Engineer: The site on the Pseudomonas aerotaxis receptor Aer is a long helical surface where exposed hydrophobic side chains lie among charged and polar ones. A binder has to cover the former while finding partners for the latter.

The target sequence is: MVADEVRSLASRTQSSTEQIQQIITSLRDGADRAVQTANKGEQISQESVASVEAVQKALDGISQSVTRITGMSQQMASASEEQSHVAENISQQITRIAQLCDESASQAQQGSQISGELEEMAQYLHSLAERFSR

The starting minibinder, 75 residues long, is: GGEELQRALAQAAQTIADYAEKLAPIEERIANAGSVISLLEAERDKLIVTNEFRRQMLRDLKPVARAMEKILRSS

Modelled complex:
Amino acid sequence: MVADEVRSLASRTQSSTEQIQQIITSLRDGADRAVQTANKGEQISQESVASVEAVQKALDGISQSVTRITGMSQQMASASEEQSHVAENISQQITRIAQLCDESASQAQQGSQISGELEEMAQYLHSLAERFSR
Amino acid sequence: GGEELQRALAQAAQTIADYAEKLAPIEERIANAGSVISLLEAERDKLIVTNEFRRQMLRDLKPVARAMEKILRSS
């Protein structure tokens, strides 16, 4: 009777000790996995921060390039407007040149006709002057 | 008769002198032109003045011819 009760308590104590050992082993394995997961999480977080910093740097570079392109586009628009004003002024000058050429051509043609009449008059006066020499 | 002829010749000579006087400043504008448009304006003005001279000379020479004809008819 007393020997069986002591043996039963000893067996239950050994089983509880084995269960405690299994629980301790499982907690240690779980803690090791938690440490591994935390270490991987820390590594991924550092790589993510570096990637975000690289993207921010690239976006800053892109933003600066867009600002420069916008400024160059505004300068190009102003130059294009000035070229249009120069082209209109040149067109007006060409029109004025064409008008002056037309006026001069008309005067030259009239001059040719009047010079022909003057030449005929001079020849006639020369013939009259020859009769004076007699 | 001869007084008419001398008067007509004097008028023609005056017309030539007037042309030379008007032409000189236009020729200087041509020589000193700083642009194509200024040159063309001066060349046009030269043609205008020259044609004014040509017309006036033709008008002046008609009386000379008539005076000469009158004298020749009288002799």

How do they meet?

Analyst: The binder's second helix runs along the target from its Gln93 to its Phe132. All structures and binding effects here are computed predictions, not experimental measurements. Each design is made from the incumbent, the best so far, and compared with it.

Engineer: What does Leu72His do to the binder?

Analyst: It brings a large predicted loss. Leu72 rests against the target's Leu128, Arg131 and Phe132, and with histidine no reliable binding arrangement emerges. A polar ring probably suits that largely hydrophobic patch poorly.

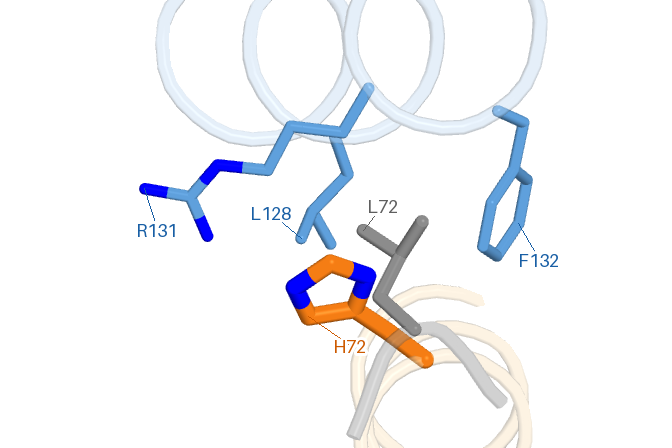
Leu72His, with the old side chain gray, the new one orange, and target Leu128, Arg131 and Phe132 blue. Throughout, dashed lines are the polar contacts of just the one model drawn; the text goes by what most predictions agree on, which may be fewer bonds.

Engineer: How about Arg44Leu+Met57Ala?

Analyst: The pair underperforms in silico. Arg44 lies near the like charge of target Arg96, but covers target Leu100 and forms a salt bridge with target Glu103. Leucine touches the target's Glu103 and Gln107 without pairing charges, while Ala57 only grazes target Leu118, which methionine covers. Either edit could be responsible, and a new contact between binder Ala33 and target Gln93 does not compensate.

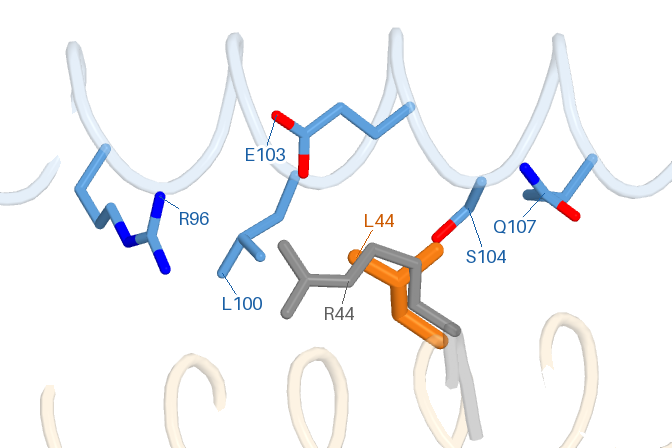
Arg44Leu among target Arg96, Leu100, Glu103, Ser104 and Gln107.

Engineer: And Glu28Asp+Val36Ile?

Analyst: This design outperforms the start in silico and becomes the incumbent, so both edits carry forward. Position 28, in the binder's first helix, has no lasting target contact with either acid. Ile36 just brushes target Ile97, where valine has no stable partner, and binder Arg44 loses its packing against target Glu103 but keeps the salt bridge. The extra carbon may help, but neither edit can be credited alone.

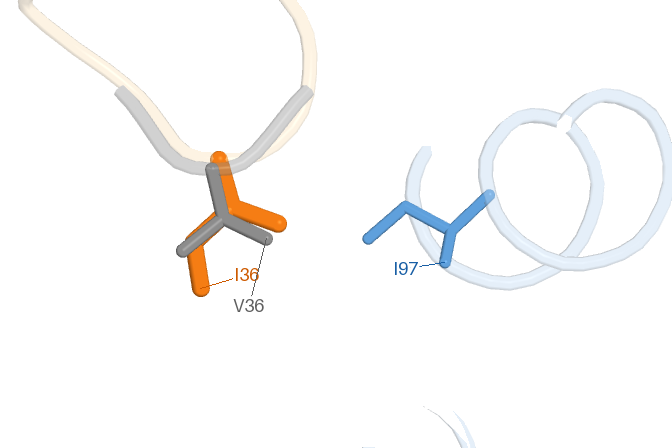
Val36Ile near target Ile97, with the old binder laid onto the new pose.

Engineer: What happens with Ala20Glu?

Analyst: It is predicted to be severely damaging. Neither residue at this first-helix position engages the target, yet the binder moves: its Leu9 and Ile16 meet target Ile69 and Met76, and its Glu69 leaves target Leu128. A larger, charged side chain may disturb the binder's own packing.

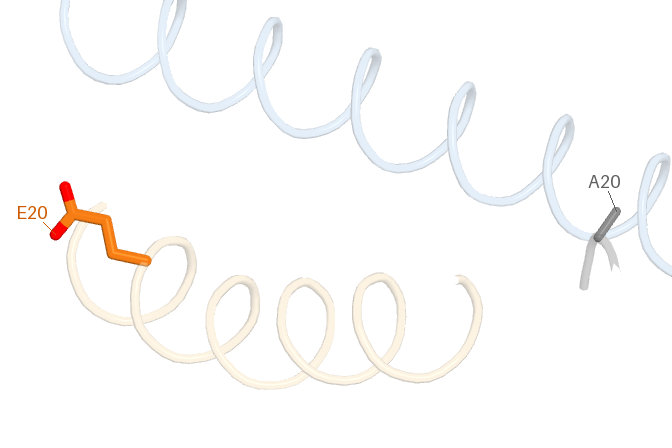
Ala20Glu, with the old binder laid onto the new pose and no target residue close enough to draw.

Engineer: How does Arg55Thr fare?

Analyst: It underperforms by a wide margin in silico. Arg55 hydrogen-bonds to target Gln110 and lies against target Ile114, whereas the threonine design cannot be placed with confidence. A short, beta-branched side chain probably lacks the reach for both jobs.

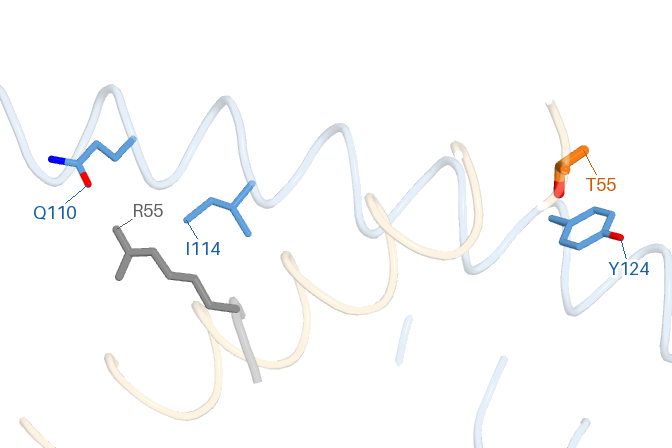
Arg55Thr laid onto the earlier pose, with target Gln110, Ile114 and Tyr124.

Engineer: What about Arg44Val?

Analyst: The predicted loss is large. Valine touches the target's Glu103 and Ser104, but the salt bridge is gone, the binder resettles, and its Leu47 leaves target Ser104. Both designs with a nonpolar residue here fall behind, suggesting that pairing with Glu103 outweighs any repulsion from target Arg96.

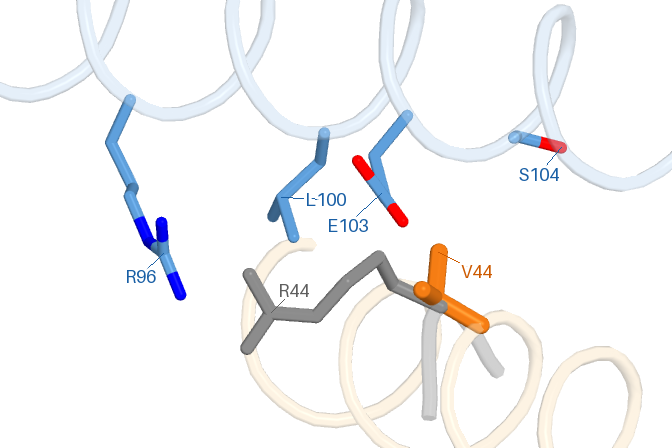
Arg44Val beside target Arg96, Leu100, Glu103 and Ser104.

Engineer: And Gly2Arg+Ile48Leu?

Analyst: Together they are predicted to be highly damaging. Binder position 2 has no persistent partner before or after, and Leu48 meets target Gln107 as isoleucine does. The binder nevertheless shifts, bringing its Leu9 onto target Arg68 and Ile69 and taking its Glu69 off target Leu128. Contacts at the edited positions do not explain this.

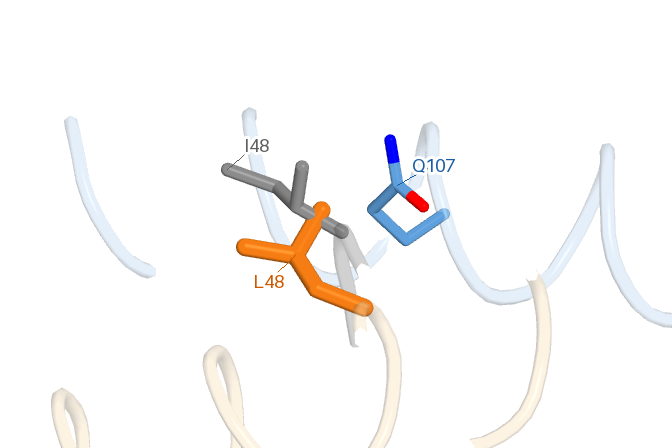
Ile48Leu next to target Gln107.

Engineer: What does Phe53Leu do?

Analyst: It underperforms heavily in silico. Neither side chain holds a contact with the target, but the binder repositions and its Ile26 meets target Val86. The aromatic ring may support the binder's fold in a way the smaller leucine cannot.

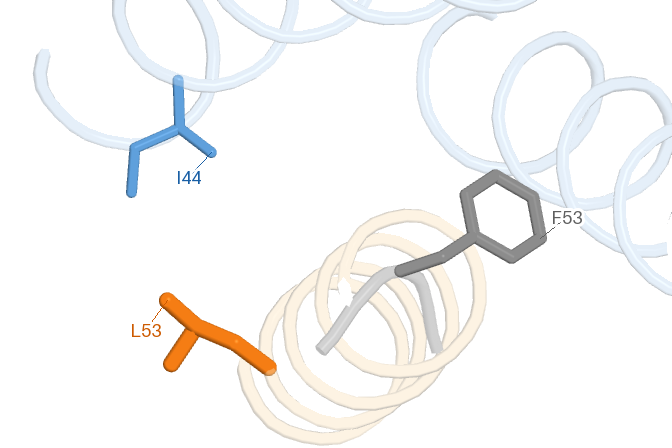
Phe53Leu with target Ile44, the old binder laid onto the new pose.

Engineer: How about Gly1Ser+Pro63Ala?

Analyst: That gives a predicted loss. Neither the terminal position nor position 63, in the second helix, engages the target in either design. Binder Leu5 gains contacts with target Ile62 and Ser65, while binder Arg54 leaves target Gly111. Replacing proline usually favors a helix, and the cause here is unclear.

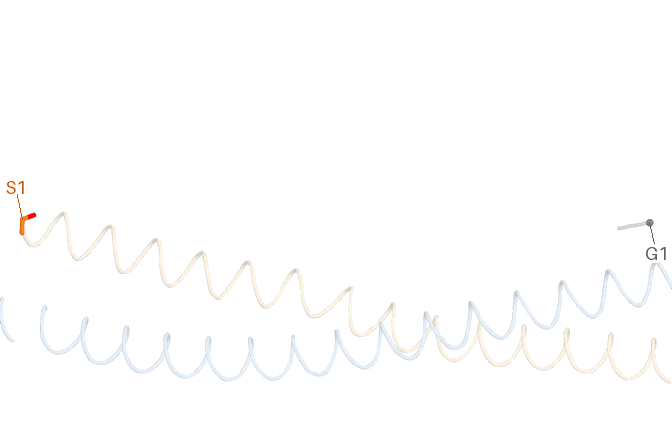
Gly1Ser, with the old binder laid onto the new pose and no target residue in range.

Engineer: And Glu69Pro?

Analyst: A large loss is predicted. Glu69 hydrogen-bonds to target Tyr124 and lies against that ring and target Leu128; with proline, no convincing complex forms. Proline cannot make that bond and lacks the backbone NH a helix needs, so it may also displace neighboring interface residues.

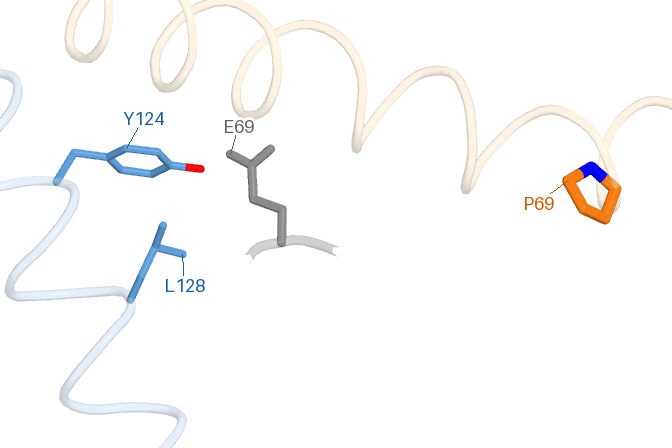
Glu69Pro laid onto the earlier pose, with target Tyr124 and Leu128.

Engineer: What comes of Lys46Gly?

Analyst: It is predicted to be very damaging. Neither residue has a regular target partner, yet the binder moves, its Ile16 reaching target Met72 and Met76 as its Arg54 leaves target Gly111. Glycine's flexibility may loosen the middle of the binding helix.

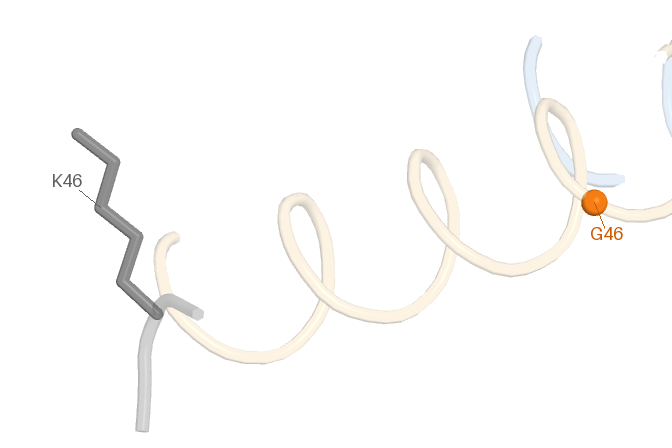
Lys46Gly, with the old binder laid onto the new pose and no target residue nearby.

Engineer: What about Met68Lys?

Analyst: It greatly underperforms the incumbent in silico. Met68 nestles among the target's Leu128, Ala129 and Phe132, and the lysine design finds no dependable placement. Lysine is similarly long, but would probably bury a charge in that nonpolar patch.

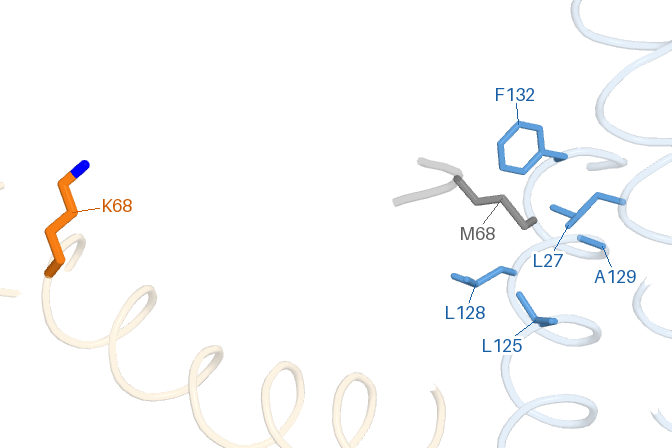
Met68Lys laid onto the earlier pose, with target residues including Leu128, Ala129 and Phe132.

Engineer: How does Ile37Trp compare?

Analyst: It shows a predicted loss. Isoleucine sits against the target's Gln93 and Ile97, whereas tryptophan lies on its Arg96 and Leu100. Target Arg96 is no longer close to binder Arg44, but it also loses its salt bridge with binder Glu41. The bulky ring seems to disrupt that pairing while giving up isoleucine's fit.

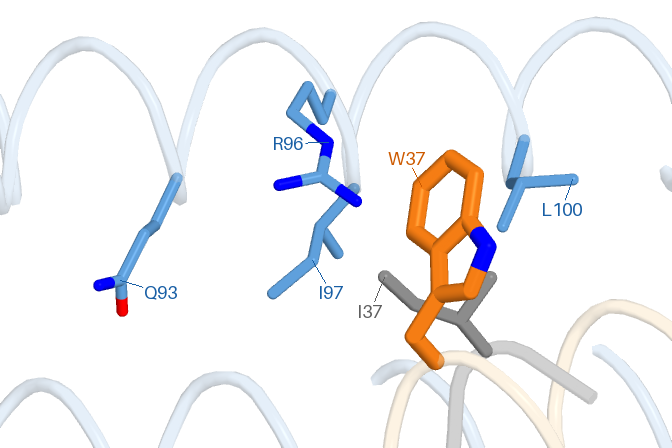
Ile37Trp among target Gln93, Arg96, Ile97 and Leu100.

Engineer: And Ser38Gly?

Analyst: It is predicted to be advantageous, and joins Glu28Asp+Val36Ile in the new incumbent. Neither serine nor glycine keeps a contact with the target, so the interface offers no direct explanation. Flexibility early in the second helix might help the binder's neighboring Ile37 settle, but that is conjecture.

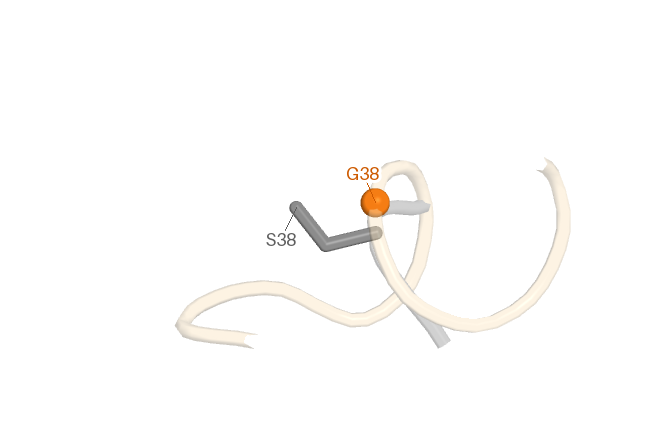
Ser38Gly, with no target residue close enough to draw.

Engineer: What does Glu41Ile+Leu47Phe do?

Analyst: It produces a large predicted loss. Glu41 forms a salt bridge with target Arg96 and touches target Leu100, while Leu47 fits against the target's Ser104 and Gln107. With both edits, the binder's placement becomes uncertain. Isoleucine cannot pair with a charge and phenylalanine may crowd the surface, but their effects cannot be separated.

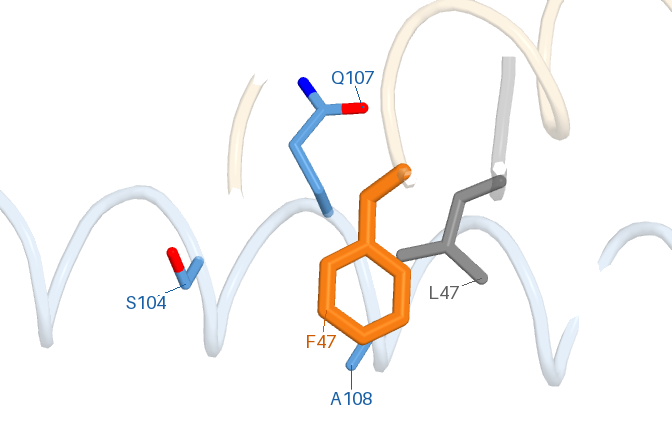
Leu47Phe near target Ser104, Gln107 and Ala108.

Engineer: And Met68Gln?

Analyst: It underperforms in silico. Glutamine keeps methionine's contact with target Leu128 but loses the target's Ala129 and Phe132. The setback is milder than with lysine, consistent with a patch that prefers nonpolar side chains and accepts a neutral amide more readily than a charge.

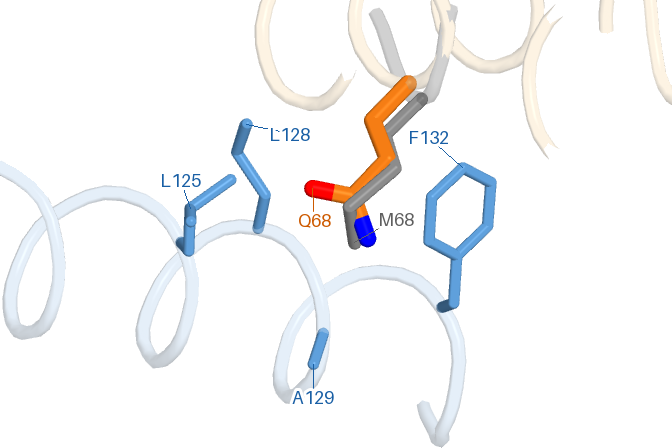
Met68Gln beside target Leu125, Leu128, Ala129 and Phe132.

Engineer: Which design is best overall?

Analyst: The one carrying Glu28Asp+Val36Ile+Ser38Gly, which far outperforms the start in silico, although none of its edits replaces a main contact residue.

Its sequence is: GGEELQRALAQAAQTIADYAEKLAPIEDRIANAGSIIGLLEAERDKLIVTNEFRRQMLRDLKPVARAMEKILRSS

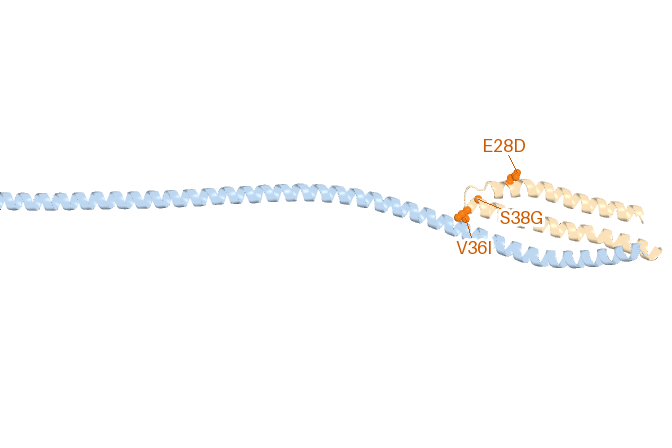
The final complex, with the target pale blue, the binder pale orange, and side chains that differ from the start as orange spheres.

Engineer: So what does this target want from a binder?

Analyst: The predictions favor a long helix that matches the surface stretch by stretch. At one end, the binder's aliphatic Ile37 and Leu40 cover target Ile97 and its neighbors, while binder Glu41 and Arg44 pair with target Arg96 and Glu103. In the middle, binder Leu47 and Ile48 meet target Gln107, and the binder's Asn51, Arg54 and Arg55 hydrogen-bond to the target's Gln107, Ser115 and Gln110, respectively, while covering its Ile114.

Farther along, they favor hydrophobic side chains: binder Met57, Leu58, Leu61 and Val64 along target Leu118, Met121 and Leu125, then binder Met68, Ile71 and Leu72 around target Leu128 and Phe132. Binder Glu69 adds a hydrogen bond to target Tyr124.

In the binder, the predictions disfavor polar residues at 68 and 72, shorter replacements for Arg44 and Arg55, a bulky ring at 37 and proline at 69. They also favor keeping Ala20, Lys46 and Phe53, which make no lasting target contact but may hold the binder in shape.